The site on the Bacillota citrate lyase acyl carrier protein mixes exposed hydrophobic side chains with acidic, basic and amide groups across its helices and loops. A binder has to cover the greasy patches without burying their polar neighbours unpaired. All structures and binding outcomes here were computed, not measured.

Target sequence: MELQDKAQAGTIESSDVRVTVEPADDRQIQVDSTVYAQFGEAIEATIEEVLDQLEVDGIKLYADDHGALDCTIRSRVQTAIFRSVKQSEGLPWGTKL

Starting antibody Fv: VH: QVQLQESGPGLVKPSETLSLTCTVSGFSDSYYEIHWVRQAPGKGLEWLGVILSSGITGYNTPFTSRLTISVDTSKNQFSLKLSSVTAADTAVYYCARNDYSHDLHWGQGTLVTVSS VL: EIVLTQSPDFQSVTPKEKVTITCRASQSVLLNLHWYQQKPDQSPKLLIKHASTLESGIPSRFSGSGSGTDFTLTINSLEAEDAATYYCQQMFTPPATFGQGTKLEIK

Here is the predicted structure of the unmutated complex.
């Protein structure tokens, strides 16, 4: 799966994660989290697992986590990637996922 | 090997508070979630809520006024309290752990009967 | 909240036959659809996670497919031990929700 455009999903609100993705030559993952010291490795593992499932290798991903559940992290990463891959017609923000 | 064991009173009177404990053993990861799910006899599964090991909680909407989920991380012990119970709250109550391996590990469940 | 509707509610099946159970979500859950097996007096047992990923230790006769709103659990060659109730479950967004269940019995 190959990213086409910069895209986002999620919010910076409590219990959410804001995920931004864009095309790149390799995998670049950056995570900022209010609970990074305790959960940073787990958040990164969830992100890597989603990228592996979707077969995404060329991505720059930034996650701004505010205590999201594992399922929320997974959902936001997936949504951002699908928005970037042109799964919807027109602009990344023009069609819901 | 991760193991979860629910415990509680088995029988609760209507209008009182149902209290359950989930004890988690086997691993001590820095990240995990404890989910609570119940199943009324002969019925389907109903998600109640979740707590992260950090203490952050989320509740299913119908239960927000009656349900409290809490954690004592020094004992790896999680608690569920459901107030103002009725016969409709009779169910098998499960706790289930999600960790960074993304597998749910379910407890055996404990039946709570609300006798009216 | 996201409603999951399974079909059929009940099916009486013969060993070695192919069985298909469907789950329809009221809105897209992308790939965040999971399948559980539950036998009487037992905890639910995860079969398929994330639409199509077979859980470790689950026989290869089980498979899952679909994305978005339409998902399928398939048992390619039914064994007698597969008599159980099957639930789909979404965890795209809280609250987690389950389908109403599909009971399989052996003829």
């Amino acid at each position: 799966m190959e990213l086409q455009d910069k895209a986002q999903a999620g919010t910076i609100e409590s219990s959410d994660v804001r995920v931004t993705v864009e095309p790149a030559d390799d995998r670049q993952i950056q995570v900022d989290s209010t609970v990074y010291a305790q959960f940073g490795e787990a958040i990164e593992a969830t992100i890597e697992e989603v990228l592996d499932q979707l077969e995404v290798d060329g991505i720059k991903l930034y996650a701004d986590d505010h205590g999201a559940l594992d399922c929320t992290i997974r959902s936001r990463v997936q949504t951002a990637i699908f928005r970037s891959v042109k799964q919807s017609e027109g602009l990344p923000w023009g069609t819901k996922l | 090997q991760v193991q979860l064991q629910e415990s509680g009173p088995g029988l609760v009177k209507p209008s009182e508070t149902l209290s359950l404990t989930c004890t988690v053993s086997g691993f001590s990861d820095s990240y995990y979630e404890i989910h609570w799910v119940r199943q009324a006899p002969g019925k389907g599964l109903e998600w109640l809520g979740v707590i992260l090991s950090s203490g952050i909680t989320g509740y299913n909407t119908p239960f927000t006024s009656r349900l409290t989920i809490s954690v004592d991380t020094s004992k790896n012990q999680f608690s569920l309290k459901l107030s103002s119970v009725t016969a409709a709250d009779t169910a098998v109550y499960y706790c289930a752990r999600n960790d960074y391996s993304h597998d749910l590990h379910w407890g055996q469940g404990t039946l709570v009967t609300v006798s009216s | 909240e996201i409603v999951l509707t399974q079909s059929p509610d009940f099916q009486s099946v013969t060993p070695k036959e192919k069985v298909t159970i469907t789950c329809r979500a009221s809105q897209s859950v992308l790939l965040n659809l999971h399948w559980y097996q539950q036998k009487p007096d037992q905890s639910p047992k995860l079969l398929i996670k994330h639409a199509s990923t077979l859980e470790s230790g689950i026989p290869s006769r089980f498979s899952g497919s679909g994305s978005g709103t339409d998902f399928t659990l398939t048992i390619n060659s039914l064994e007698a031990e597969d008599a159980a109730t099957y639930y789909c479950q979404q965890m795209f967004t809280p609250p987690a929700t389950f389908g109403q269940g599909t009971k399989l019995e052996i003829k």

Numbering runs sequentially along each chain rather than by an antibody scheme. Binder residues are marked heavy or light, and all others belong to the target. In the starting model, the heavy chain lay against Phe39, Leu69 and Asp70, while the light chain reached Gln53 and the helix running through Cys71 and Phe82.

## Step 1: heavy S54N/Y100D

Predicted binding with heavy S54N/Y100D worsened sharply against the starting design. Heavy Ser54 had rested on Phe39 and heavy Tyr100 on Ala42, but the mutant could not be placed reliably. Trading a ring for a carboxylate near Asp70 may have cost packing and added repulsion.

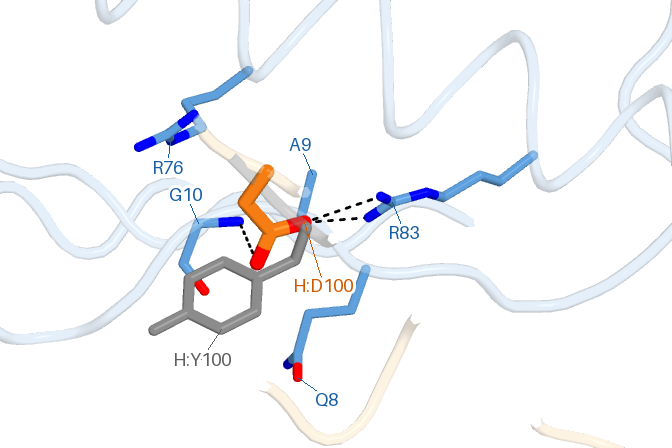
Heavy Y100D, with the old binder laid onto the new pose, shows the old side chain in gray, the new in orange, and target residues including Gln8, Arg76 and Arg83 in blue. The close-ups each come from a single predicted structure, whose polar contacts are dashed; the text follows the consensus of the predictions, so the two can differ.

## Step 2: heavy E33T/S54T

For this binder, heavy E33T/S54T was predicted to hinder binding severely. Heavy Glu33 had hydrogen-bonded to the Asp70 backbone, and heavy Ser54 had met Phe39. Threonine may be too short to replace that glutamate, although no dependable complex emerged to show it.

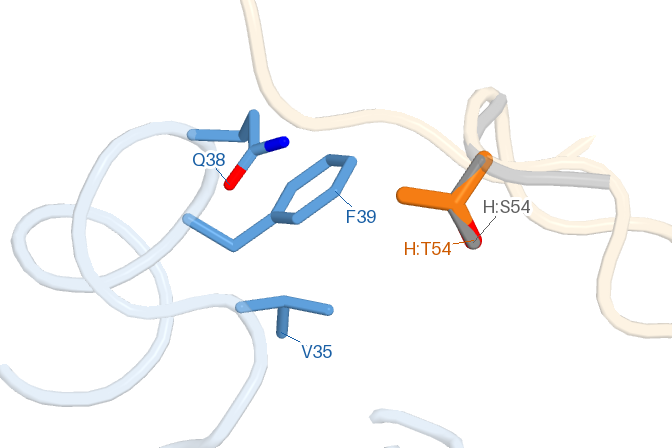
Heavy S54T is shown with target Val35, Gln38 and Phe39.

## Step 3: heavy S30Y/Y100F, light H50W/P94M

Once heavy S30Y/Y100F and light H50W/P94M were in the sequence, computed affinity was far lower. Light His50 had hydrogen-bonded to Arg74 and, through its backbone, to Gln53. Light Pro94 had touched Cys71, heavy Tyr100 had met Ala42, and heavy Ser30 had grazed Gln38 and Phe39. The larger replacements may have crowded the interface, but the new arrangement was uncertain.

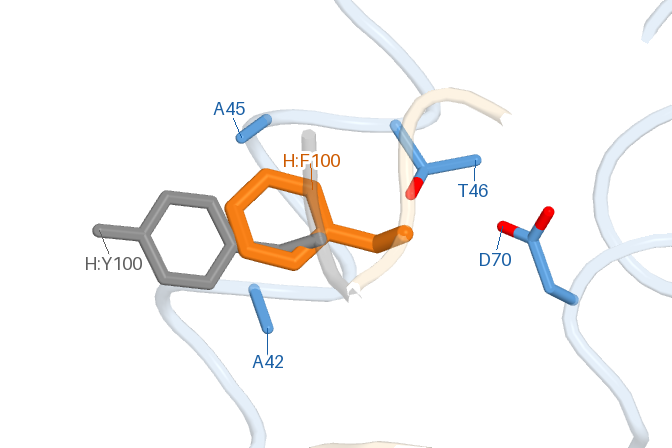
Heavy Y100F is shown with target Ala42, Ala45, Thr46 and Asp70.

## Step 4: heavy N98D, light L30F

Relative to the running best, heavy N98D with light L30F was predicted to strongly disfavor complex formation. Heavy Asn98 had hydrogen-bonded to Asp70, which an aspartate would probably repel. Light Leu30 had nestled against Gln78, Thr79 and Phe82. Without a trustworthy model, the fit of phenylalanine there remained unknown.

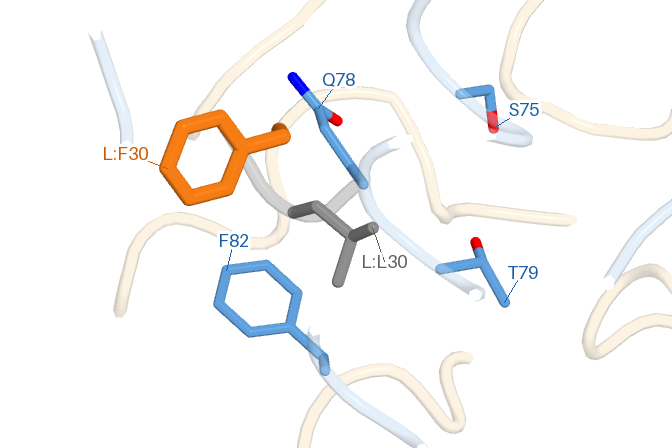
Light L30F is shown with target Ser75, Gln78, Thr79 and Phe82.

## Step 5: light L30Q/T53M

For light L30Q/T53M, the computed call was much worse. No convincing binding geometry was found. Light Thr53 had lacked a stable contact, so the likelier cause was placing a polar amide where light Leu30 had covered Phe82.

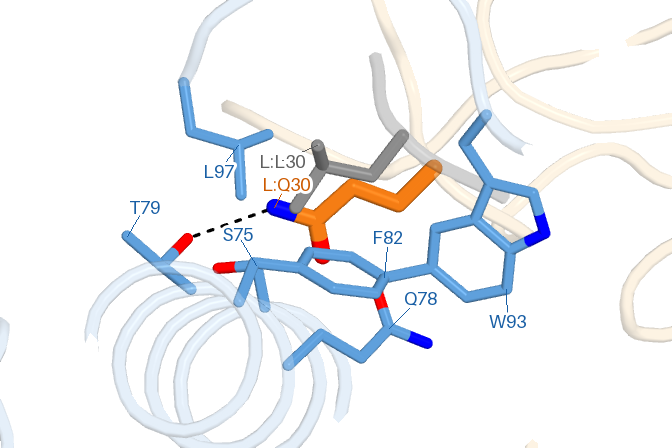
Light L30Q is shown with target Gln78, Thr79, Phe82 and Trp93.

## Step 6: heavy H102S, light L31F

Modelled binding with heavy H102S and light L31F worsened greatly. Heavy His102 had hydrogen-bonded to Thr46 and Asp70, and light Leu31 had leaned on Gln53. The mutant's placement was unreliable, but serine plausibly could not span the gap that histidine had bridged.

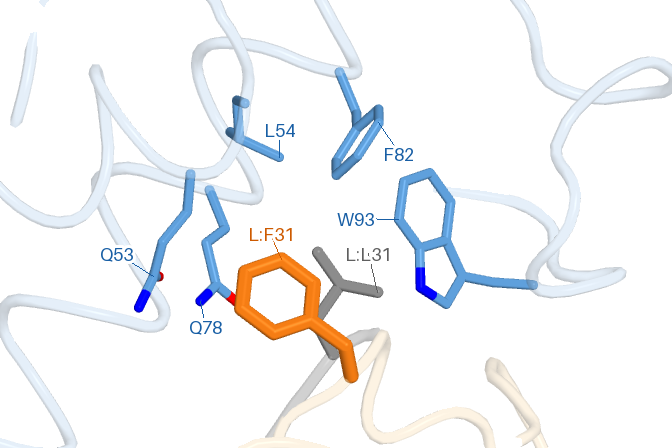
Light L31F is shown with target Gln53, Leu54, Phe82 and Trp93.

## Step 7: heavy S54V/D99S

Heavy S54V/D99S helped predicted binding, and this design replaced the start as the running best. Heavy Val54 kept the serine's contact with Phe39 and added Gln38. Neither residue at heavy 99 held on to the target, but nearby heavy Ser101 gained a hydrogen bond from its backbone to Asp70. Fuller nonpolar packing, less negative charge near an acidic surface, or both could account for the gain.

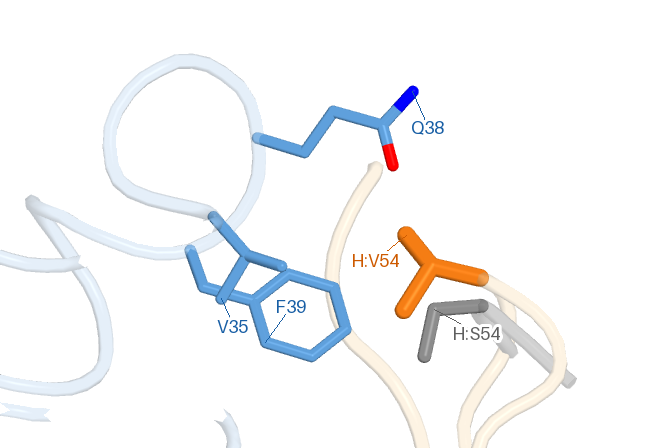
Heavy S54V is shown with target Val35, Gln38 and Phe39.

## Step 8: heavy G58H/N98L/S101R, light L31F

With heavy G58H/N98L/S101R and light L31F in place, expected affinity was higher, and all were carried forward. Heavy His58 reached Leu69, which glycine had not engaged. Light Phe31 kept Trp93 and exchanged Gln53 for Leu54 and Phe82, a hydrophobic cluster suited to a ring.

Heavy Arg101 lay against Glu49 but gave up the serine's hydrogen bonds to Glu49 and Asp70, while heavy Leu98 lost an already faint touch on Asp70. Added packing may have outweighed these losses. The presence of light L31F here also cast suspicion on heavy H102S in step 6.

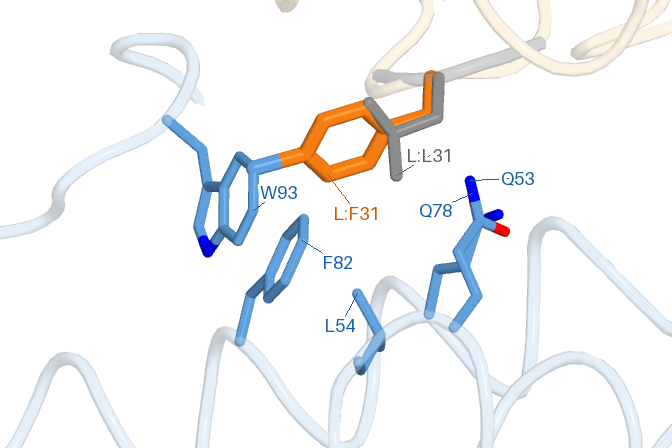
Light L31F is shown with target Gln53, Leu54, Gln78, Phe82 and Trp93.

## Step 9: heavy S30N/R101Q

Compared with the running best, heavy S30N/R101Q was computed to disfavor association. Heavy Ser30 had hydrogen-bonded to the Gln38 backbone, whereas asparagine only brushed Phe39. Heavy Gln101 lost the arginine's contact with Glu49, and presumably its charge attraction. Heavy Ile56 also slipped off Gly67.

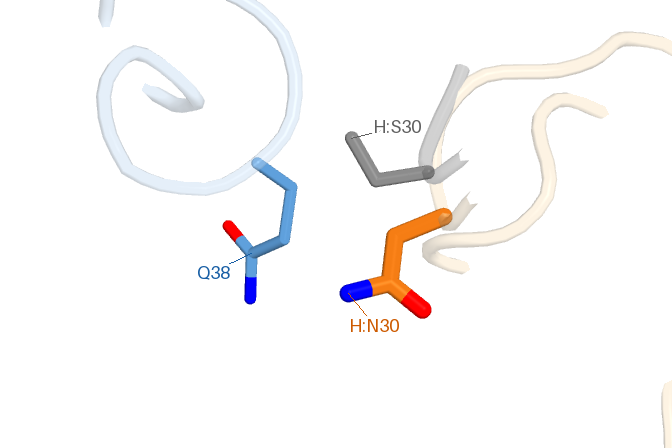
Heavy S30N is shown with target Gln38.

## Step 10: heavy L52V, light S28T/M91D/F92H

The predicted verdict on heavy L52V with light S28T/M91D/F92H was worse. The shorter heavy Val52 kept Phe39 but lost Leu69. Light Asp91 still met Cys71, probably at the price of burying a charge. Light His92 added a hydrogen bond to Ser75, and light Thr28 lost a marginal touch on Gly94. Elsewhere, heavy Ile56 left Gly67, heavy Tyr100 left Ala45 and light Phe31 left Trp93.

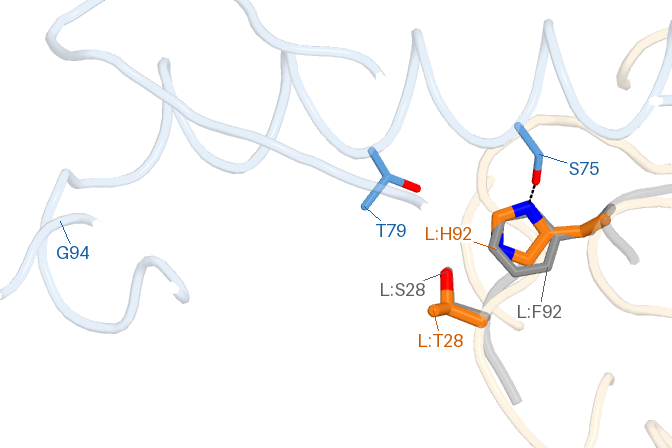
Light S28T/F92H is shown with target Ser75, Thr79 and Gly94.

## Step 11: heavy S30N, light L30Y/F31W/F92V

Predicted binding with heavy S30N and light L30Y/F31W/F92V fell steeply. Heavy Asn30 again lost the bond to Gln38. Light Tyr30 added a hydrogen bond to Thr79, light Trp31 traded Trp93 for Gln53, and light Val92 kept its backbone bond to Ser75 without the ring's packing. Light Pro94 shifted from Cys71 to Leu69. These modest changes did not fully explain so large a drop.

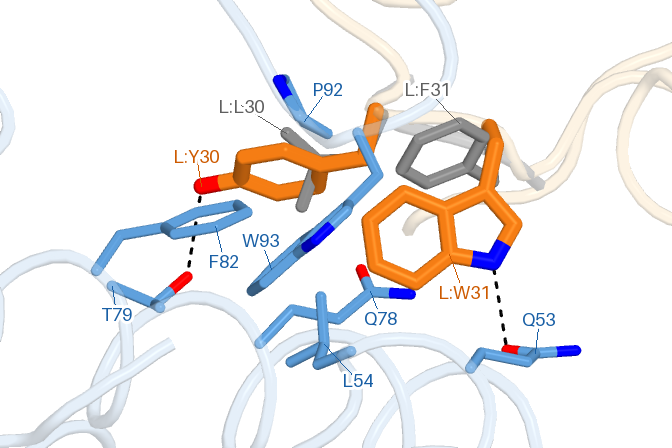
Light L30Y/F31W is shown with target Gln53, Leu54, Thr79, Phe82 and Trp93.

## Step 12: heavy Y31E, light H50W/M91I/F92S

Heavy Y31E with light H50W/M91I/F92S greatly hindered modelled binding. Heavy Tyr31 had covered Phe39, Ala42 and Asp70 while bonding to the Asp70 backbone, a role that seems ill suited to an acid. The replaced light residues had engaged Gln53, Arg74, Cys71 and Ser75. The mutant had no well-defined binding mode, so blame could not be apportioned.

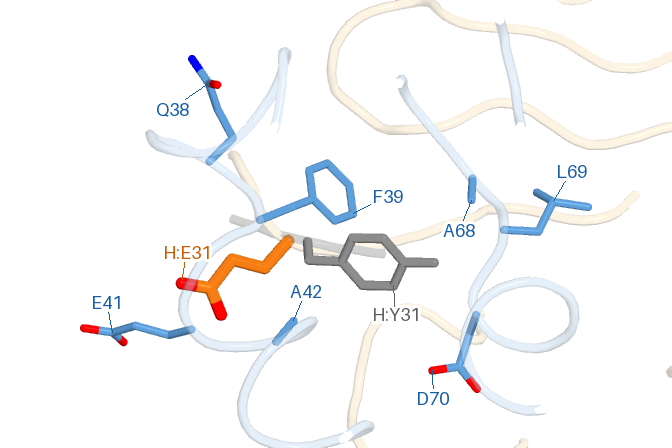
Heavy Y31E is shown with target Phe39, Glu41, Ala42 and Asp70.

## Step 13: heavy I56R/Y100P

Once heavy I56R/Y100P was introduced, predicted affinity was lower. Heavy Arg56 swapped the isoleucine's packing against Gly67 for hydrogen bonds to Ser14 and Ser15. Heavy Pro100 kept Ala42 but lost Ala45. The new bonds, competing with water, may have been poor compensation for lost packing and a constrained loop.

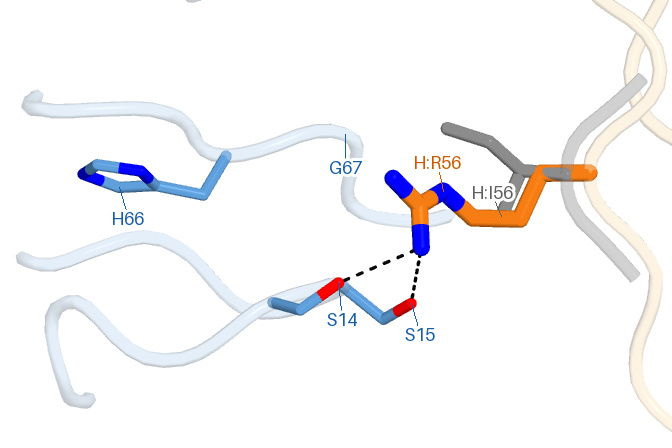
Heavy I56R is shown with target Ser14, Ser15, His66 and Gly67.

## Step 14: heavy Y32I, light A96F

Relative to the running best, heavy Y32I with light A96F was predicted to favor complex formation, and both were kept. Neither original residue had a persistent contact. Light Phe96 now pressed against Leu69 and Cys71, while heavy Ile32 only skimmed Phe39. Heavy Glu33 lost its Leu69 packing and Asp70 bond, and light Pro94 left Cys71. The new ring probably filled a gap, though its effect was not isolated.

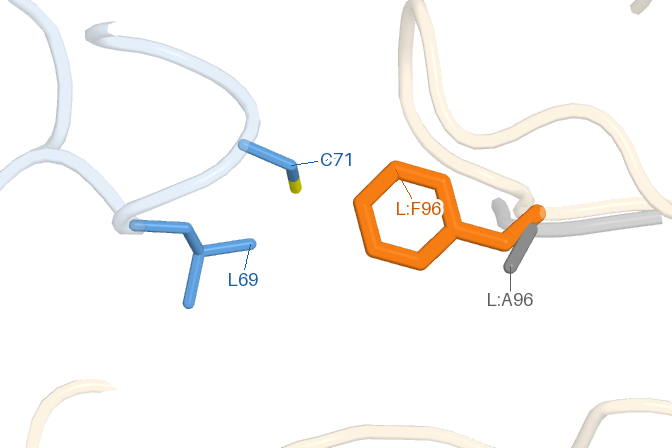
Light A96F is shown with target Leu69 and Cys71.

## Step 15: heavy E33R/L52N/I56Y, light F96W

For heavy E33R/L52N/I56Y with light F96W, the computed call was far worse. Heavy Leu52 and light Phe96 had shared Leu69, heavy Glu33 had lightly touched Leu69 and Asp70, and heavy Ile56 had covered Gly67. Added polarity and bulk may have disrupted this cluster, but the resulting model was too uncertain to tell.

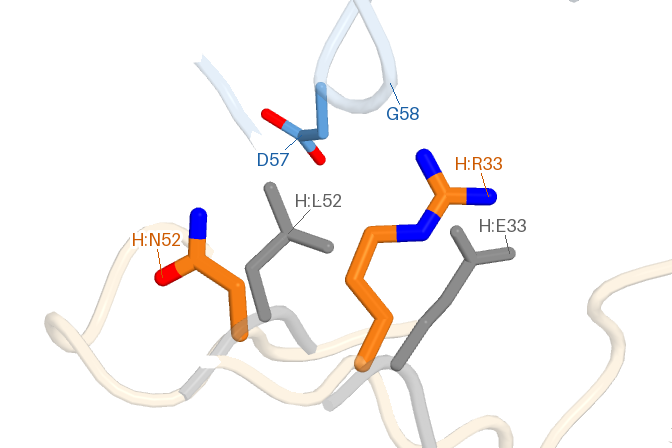
Heavy E33R/L52N is shown with target Asp57 and Gly58, the old binder laid onto the new pose.

## The final design

The overall best came from step 14, carrying heavy Y32I/S54V/G58H/N98L/D99S/S101R and light L31F/A96F. It was predicted to bind far better than the start, with a confidently modelled interface.

Final sequence: VH: QVQLQESGPGLVKPSETLSLTCTVSGFSDSYIEIHWVRQAPGKGLEWLGVILSVGITHYNTPFTSRLTISVDTSKNQFSLKLSSVTAADTAVYYCARLSYRHDLHWGQGTLVTVSS VL: EIVLTQSPDFQSVTPKEKVTITCRASQSVLFNLHWYQQKPDQSPKLLIKHASTLESGIPSRFSGSGSGTDFTLTINSLEAEDAATYYCQQMFTPPFTFGQGTKLEIK

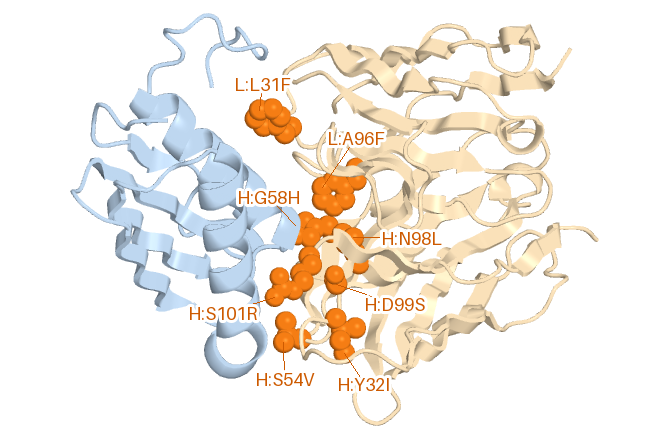
The final complex shows the target in pale blue and the binder in pale orange, with side chains changed from the start as orange spheres.

The predictions favored largely nonpolar cover for Leu69 and Cys71, supplied by heavy Val50, Leu52 and His58 and by light Met91 and Phe96. Around Phe39, Ala42 and Asp70, they favored tyrosines at heavy 31 and 100 and a small hydrophobe at heavy 54. Phe82 was best served by leucine at light 30 and phenylalanine at light 31. Heavy Ser30 and light Asn32 supplied short polar side chains for Gln38 and Gln78, while the rings of light His50 and Phe92 met Arg74 and Ser75.

Designs fared worse with new acids near Asp70 or Cys71, polar or shorter replacements for contacting leucines, added tryptophans, or serine at heavy 102. Extra hydrogen bonds did not rescue designs that also lost packing. Because every step combined mutations, these preferences at individual positions remain inferences.